Reshaping a nanobody's grip on a Mycoplasma Smr domain

The target is an Smr domain-containing protein from Mycoplasma, and the sequence shown may be only one domain of it. The binder is a nanobody of 121 residues. Every structure here, and every gain, loss or tie, is a computational estimate; none has been measured. Residues are numbered sequentially along each chain.

Target sequence: MRKLDLHGLTESEAIGKIQMALYSFEQNYDDEIEIITGFGSGRLKAVLEDELYRSGFRWHHRNGNKGSYIITK

Starting nanobody: QVQLVETGGGLVQPGGSLRLSCAASGFTFSSEFMGWARQVPGKGLEWVSYISPGGFAAYQDSVKGRFTISRDNAKSTVYLQMNSLKPEDTAVYYCATVDPFDTSPSGGHSWGQGTQVTVSS

Modelled complex:
Amino acid sequence: MRKLDLHGLTESEAIGKIQMALYSFEQNYDDEIEIITGFGSGRLKAVLEDELYRSGFRWHHRNGNKGSYIITK
Amino acid sequence: QVQLVETGGGLVQPGGSLRLSCAASGFTFSSEFMGWARQVPGKGLEWVSYISPGGFAAYQDSVKGRFTISRDNAKSTVYLQMNSLKPEDTAVYYCATVDPFDTSPSGGHSWGQGTQVTVSS
């Protein structure tokens, strides 16, 4: 399972990486990916959840960790 | 073997424009995420822009609205159109293959030799 860890990125950089990772996920054979948003940025989480909703991907938090998104098709 | 060759750098006045080109070979270009990074004097390496195989682009905040990344898959070439250039854009610009899941500045990328862009009065 491929993992995108957004810690240490600026918000703009993180948004770009989210968009690229979801594009790649749509185009390949992976069954799932993880995106780790970290804590403290509600906007980044909102952007990610909106992108996931619009793309039709399903998701849940890893073991209740609200900073971790497990994403499936 | 992967080869990336950047061209189009130079000296330009503030407010000017340059177009960088990156000729790629040795891999399936149309399947790869591509990008531009820059080595700013005293600041290390920072990403500038990414482009997906299908043409979706992302930009660093400081260049958004001024720079445009594009690709021509038939020519195996990536472009960076740089408008409204500022002295802080002075850097060596590198073309790279990009792993969308690798957030380290140098991890998993293949890089060209770079092209110098200097923005000065």

The starting design sits against a helix of the target, reaching past it to a neighboring strand and the chain's first residues. From CDR1, F33 packs on target M20, Y23 and S24. From CDR2, Y50 lies on M20, S52 on Y23, and F56 on both. The framework residue W47 touches E13. CDR3 supplies the rest: D99 forms a salt bridge with R2, P100 packs on M20, F101 nestles among R2, L4, A21 and I33, the backbone of D102 hydrogen-bonds to K17, and T103 rests on L9. This design is the first parent, and a variant replaces it only when predicted to bind better.

Variant T103Q, in CDR3, has a predicted target affinity lower than the parent's. In the parent, T103 packs on target L9. The model finds no reliable placement for Q103, so its new contacts cannot be read. Glutamine is longer and more flexible than threonine, which may make it harder to seat here. The parent is unchanged.

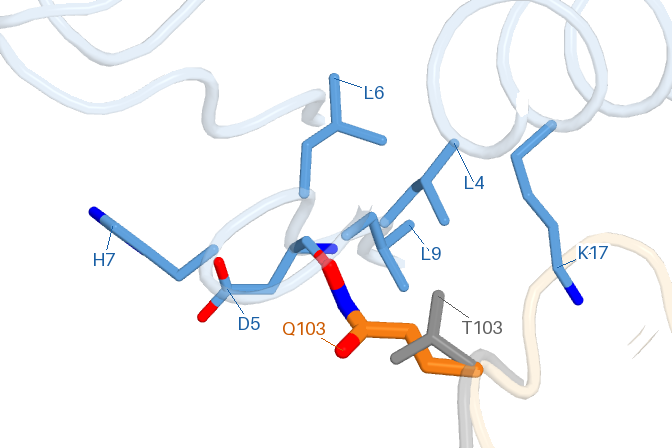
Close-up of T103Q, with the old side chain in gray, the new one in orange and target residues, including L9 and K17, in blue. The close-ups each come from a single predicted structure, whose polar contacts are dashed; the description keeps to bonds found in a majority of the models.

My guess, from the model, is that P100Y with D102N weakens binding greatly. Both mutations are in CDR3. The parent's P100 packs on M20, and the backbone of D102 hydrogen-bonds to K17; neither contact can be confirmed in the variant, whose pose is uncertain. Tyrosine is much bulkier than proline and may not fit against the helix, though the pair cannot be separated. The parent stays.

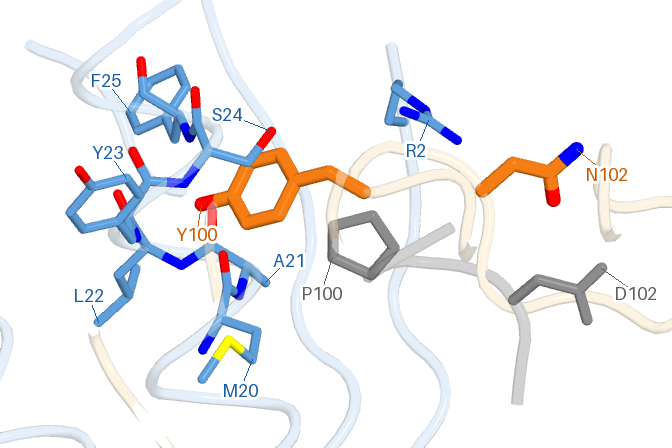
P100Y and D102N laid onto the earlier design's pose, near target residues M20, Y23 and S24.

Consider F33W, D99N and T103N together, one mutation in CDR1 and two in CDR3. Relative to the parent, the predicted affinity is lowered. F33 packs on M20, Y23 and S24, D99 pairs with R2, and T103 touches L9, but the model gives no trustworthy view of their replacements. Asparagine has no charge with which to keep the salt bridge to R2, a plausible part of the cost. The trio does not show which mutation matters most, and the parent is kept.

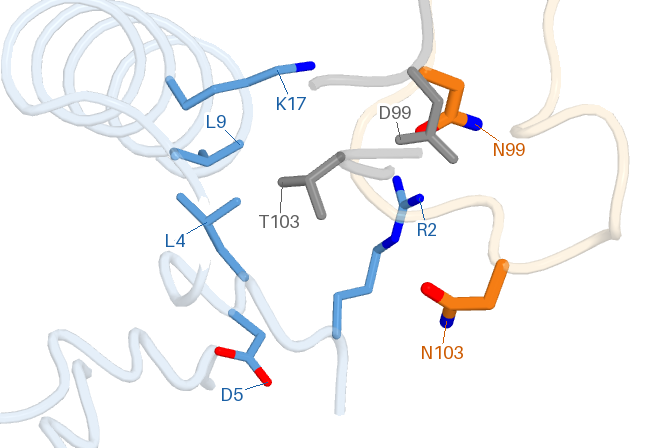
T103N and D99N laid onto the earlier design's pose, near target residues R2, L9 and K17.

Given D102G, in CDR3, the model would expect diminished binding. D102 contacts K17 through its backbone, an interaction that glycine could in principle also make. The variant's pose is too uncertain to show whether it does. Glycine allows the loop more freedom, which may make that contact harder to hold. The parent carries on as before.

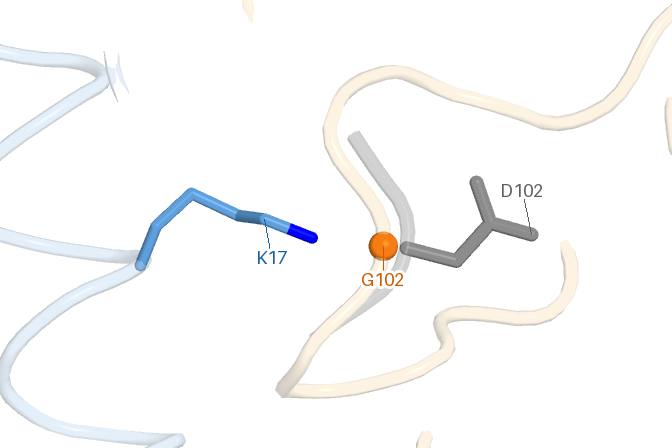
Close-up of D102G beside target residue K17.

With F33G, S52P and Y59F, the overall complex seems more loosely bound in the prediction. F33, in CDR1, packs on M20, Y23 and S24; S52, in CDR2, packs on Y23; Y59, also in CDR2, has no steady contact with the target. None of the new residues is placed with confidence. Glycine removes the whole aromatic side chain at position 33, a likely loss of packing, but the other two changes may contribute. The parent is retained.

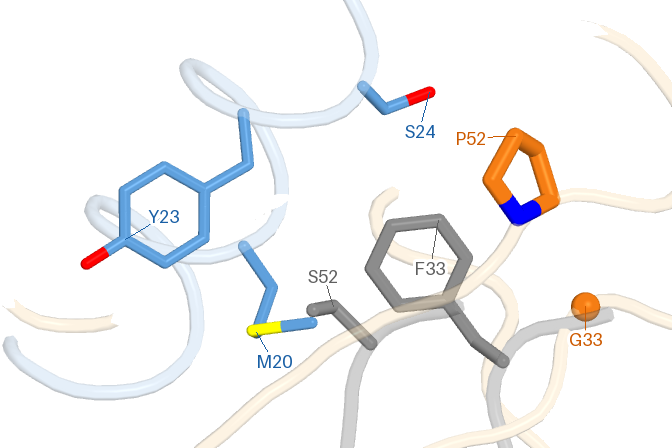
Close-up of F33G and S52P near target residues M20, Y23 and S24.

F101M, when placed in the parent's CDR3, is predicted to shift binding unfavorably. F101 packs among R2, L4, A21 and I33, a mostly greasy setting. Methionine is also hydrophobic but lacks the flat aromatic ring, so the ring itself may matter. The model does not fix M101 well enough to say which contacts survive. The parent remains in place.

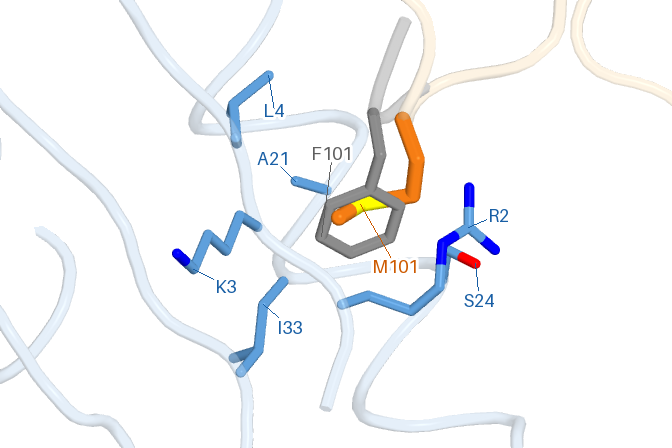
Close-up of F101M among target residues R2, L4, A21 and I33.

Variant F33Y, S52R and F56L has a predicted target affinity far lower than the parent's. F33 is in CDR1 and the other two are in CDR2; in the parent, all three pack on Y23, and both phenylalanines also touch M20. The variant's contacts are unresolved. Arginine brings a long, charged side chain where a small serine sat, which may disturb this close packing, but the trio hides each mutation's share. The parent is not replaced.

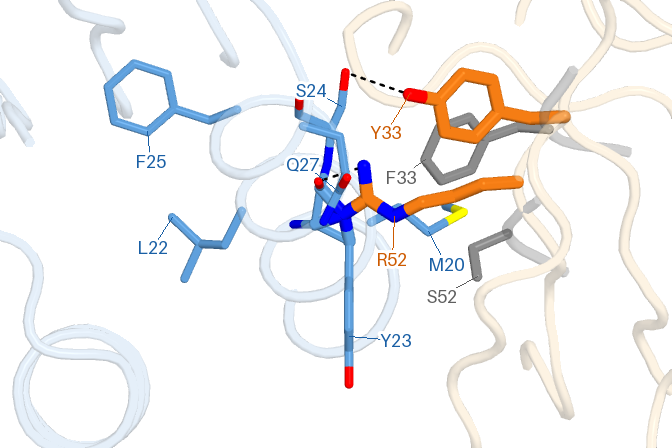
Close-up of S52R and F33Y near target residues M20, Y23 and S24.

My guess, again from the model, is that F101E weakens binding severely. The phenylalanine it replaces in CDR3 packs on R2, L4, A21 and I33. Glutamate could in principle attract the positive R2, but burying its charge beside L4, A21 and I33 is probably costly. No dependable pose shows where E101 goes. The same parent goes forward.

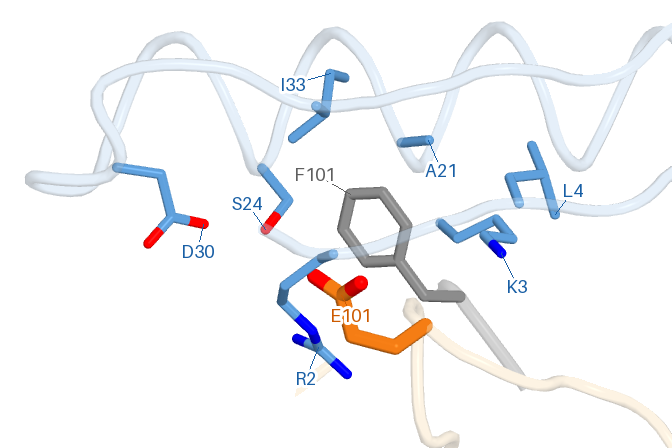
F101E laid onto the earlier design's pose, among target residues R2, L4, A21 and I33.

Consider F33W, G54D and S104D, one mutation in each of the three CDRs. Relative to the parent, the predicted affinity is raised. W33 still packs on M20 and Y23, though no longer on S24. G54 makes only slight contact with Y23, whereas D54 both packs on it and hydrogen-bonds to it. Position 104 has no steady contact before or after. Elsewhere, Q60 gains a hydrogen bond to S12, while the salt bridge from D99 to R2 is missing from this model. The new polar contact with Y23 may help, but the gain belongs to the trio. This variant becomes the parent.

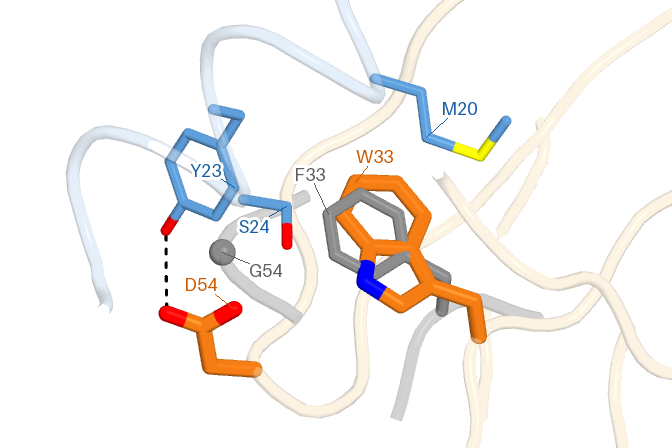
Close-up of F33W and G54D near target residues M20, Y23 and S24.

Given S52Y, in CDR2, the model would expect strongly diminished binding. S52 packs on Y23, and the variant offers no firm picture of what Y52 does instead. Tyrosine could in principle stack on another aromatic ring, but its size may be too much for a position that serine fills. The parent keeps its serine.

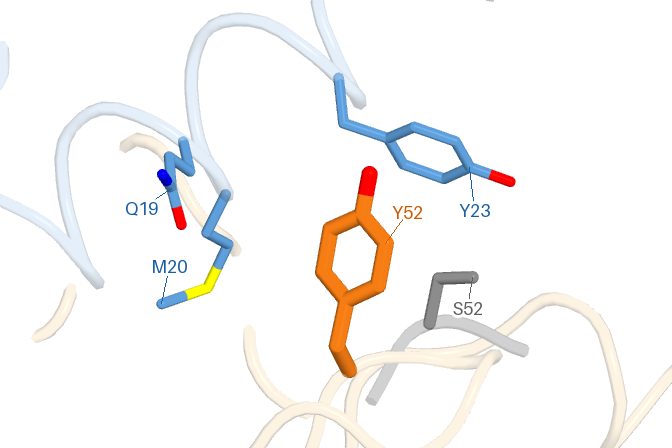
Close-up of S52Y near target residues Q19, M20 and Y23.

With A58V, the overall complex seems more tightly bound in the prediction. This position, in CDR2, packs on G16 as alanine and on Q19 as valine. Nearby, W47 trades a backbone hydrogen bond to E13 for hydrogen bonds and packing at S12, while Y50 loses contact with K17. Valine's slightly larger hydrophobic surface may fill the space better. The variant is the new parent.

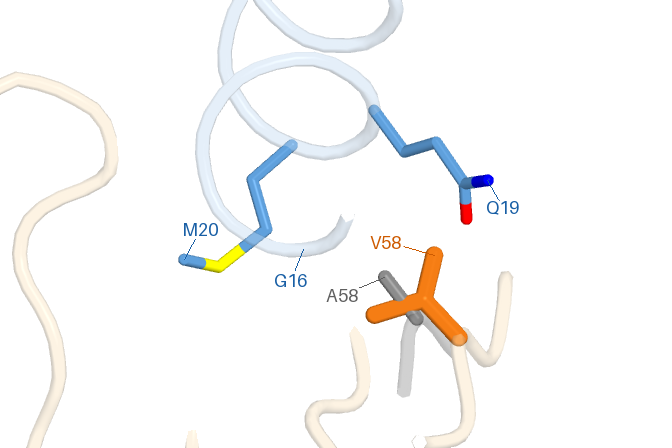
Close-up of A58V near target residues G16, Q19 and M20.

D99K, when placed in the parent's CDR3, is predicted to shift binding favorably. In the parent's current model, D99 has its salt bridge with R2 again, along with a backbone hydrogen bond to K17. K99 gives up both and only grazes K17 and M20. Its neighbors move: F101 now packs on K3 as well, and the backbone of D102 bonds to that of K3 instead of to K17. Lysine's own contacts do not explain the gain, which may come from this rearrangement. The variant is carried forward.

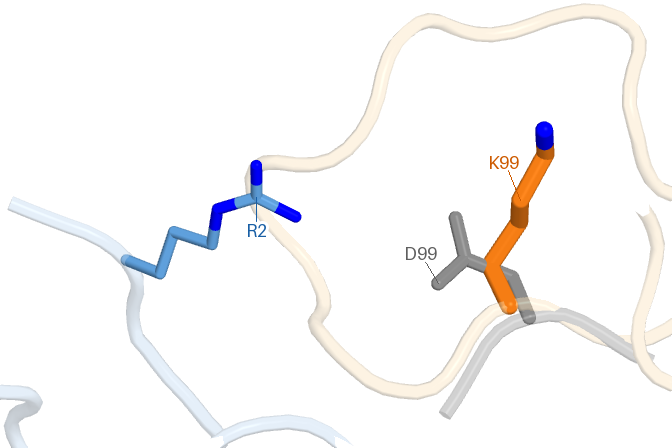
Close-up of D99K beside target residue R2.

Variant V58Y, F101Y and D102Y has a predicted target affinity far lower than the parent's. V58, in CDR2, packs on G16 and Q19. In CDR3, F101 packs on R2, K3, A21 and I33, while D102 packs on L4 and hydrogen-bonds through its side chain to the backbone of D5. The model cannot place the three tyrosines securely. So much added bulk and polarity may not fit, though no single mutation can be blamed. The parent stands.

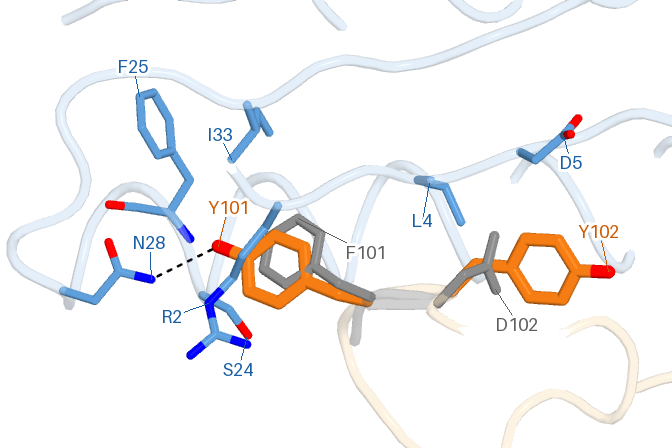
Close-up of F101Y and D102Y near target residues R2, L4, D5 and I33.

My guess from the model is that T103N leaves binding about unchanged. In the parent, the side chain of T103 hydrogen-bonds to the backbone of K3. N103 keeps that bond, adds one to the backbone of M1, and packs on R2 as well as K3. Against this, V58 loses its contact with G16, and D104 loses a salt bridge with R2. The gains and losses may roughly cancel. The parent keeps its threonine.

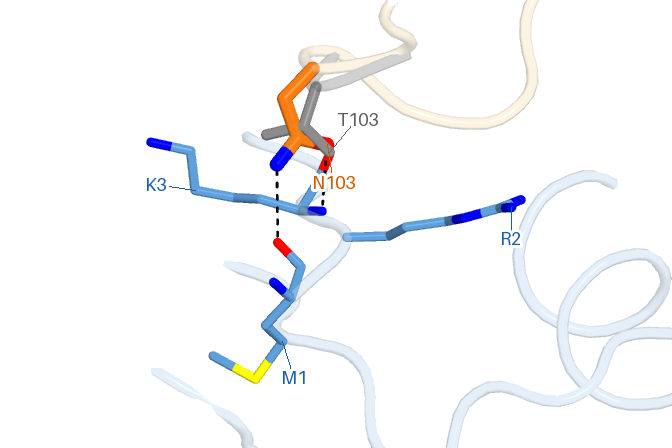
Close-up of T103N near target residues M1, R2 and K3.

Consider D54E, P100L and T103D, one mutation in CDR2 and two in CDR3. Relative to the parent, the predicted affinity is greatly lowered. E54 keeps the hydrogen bond to Y23 but not the packing. L100 still touches M20, adding K17 and A21 but leaving S24. D103 gains a salt bridge with R2 yet gives up the side-chain hydrogen bond to the backbone of K3. D102 also loses its links to L4 and D5. These mixed changes do not account for so large a drop. The parent is untouched.

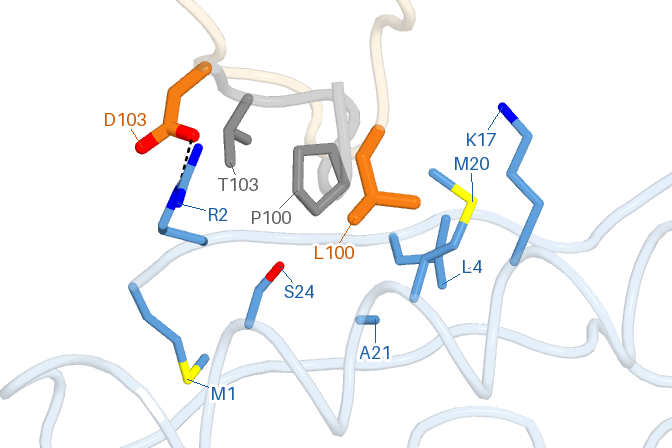
Close-up of P100L and T103D near target residues R2, K17, M20 and S24.

Given T103N with H109K, both in CDR3, the model would expect improved binding. N103 again hydrogen-bonds to the backbone of M1 and K3 and packs on R2, while V58 again leaves G16. Position 109 has no steady contact with the target as histidine or as lysine. Since T103N alone is predicted to be neutral, H109K seems to matter, either by itself or in partnership, but the contacts do not show how. This pair enters the parent.

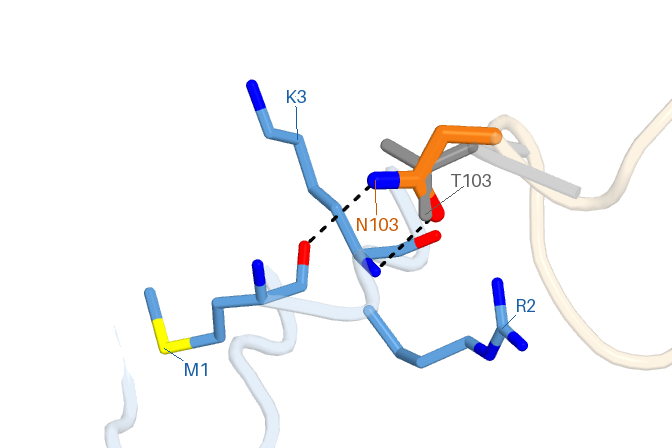
Close-up of T103N near target residues M1, R2 and K3.

With D102R, in CDR3, the overall complex seems far more loosely bound in the prediction. D102 packs on L4, hydrogen-bonds through its side chain to the backbone of D5, and joins its own backbone to that of K3. Arginine is longer and carries the opposite charge, so it may be unable to take over this compact role. Its pose is not settled. The parent keeps D102.

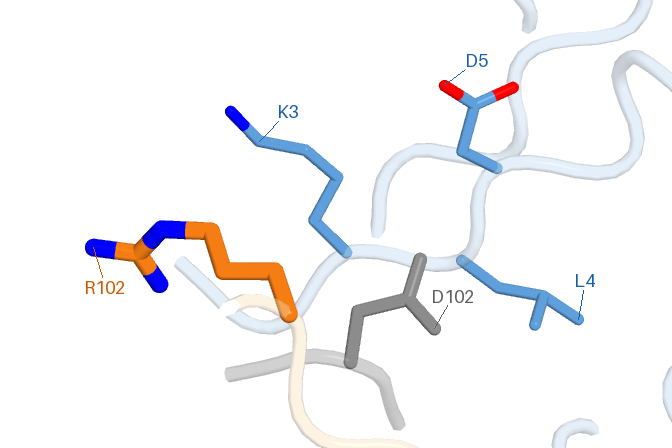
D102R laid onto the earlier design's pose, near target residues K3, L4 and D5.

The best design overall is therefore the parent that holds T103N and H109K, together with F33W, G54D, A58V, D99K and S104D. It is predicted to bind far better than the starting nanobody, and its modelled interface is confident.

Final nanobody: QVQLVETGGGLVQPGGSLRLSCAASGFTFSSEWMGWARQVPGKGLEWVSYISPDGFAVYQDSVKGRFTISRDNAKSTVYLQMNSLKPEDTAVYYCATVKPFDNDPSGGKSWGQGTQVTVSS

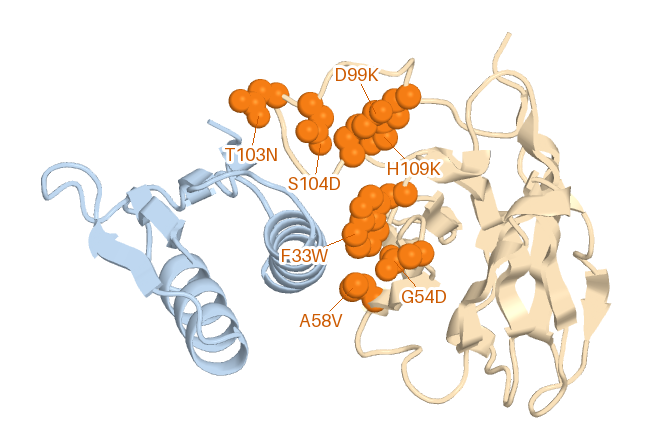
The whole final complex, with the target in pale blue, the binder in pale orange and the side chains that differ from the start as orange spheres.

What the predictions favor for this target is a binder that covers the helix around M20 and Y23 with snug, mostly aromatic packing and reaches the strand at K3 to D5 with a well-placed CDR3. At position 33, tryptophan appears in one favorable trio and one unfavorable one, so its value depends on context; glycine and tyrosine appear only in weaker combinations. Position 52 favors a small serine: tyrosine alone is predicted to be very costly, and proline and arginine fare poorly in company. Aspartate at 54 can engage Y23, though it arrived with other changes. Valine suits 58 in a clean comparison, while tyrosine there belongs to a poor trio.

In CDR3, position 101 calls for phenylalanine. Methionine and especially glutamate are predicted to weaken binding on their own, and tyrosine does no better in combination. Position 102 favors aspartate, with glycine worse and arginine much worse as single changes. Proline at 100 is the safer choice, although tyrosine and leucine were tried only alongside other mutations. Position 103 accepts threonine or asparagine, whose side chains can reach the backbone of K3; glutamine is unfavorable in the starting design.

Two lessons call for caution. Lysine at 99 is favored despite losing a salt bridge, and lysine at 109 seems to help without touching the target, so a count of visible contacts is an incomplete guide. What to avoid is clearer: charge in the greasy setting around F101, bulk at S52, and replacements for D102 that cannot keep its compact links to the strand.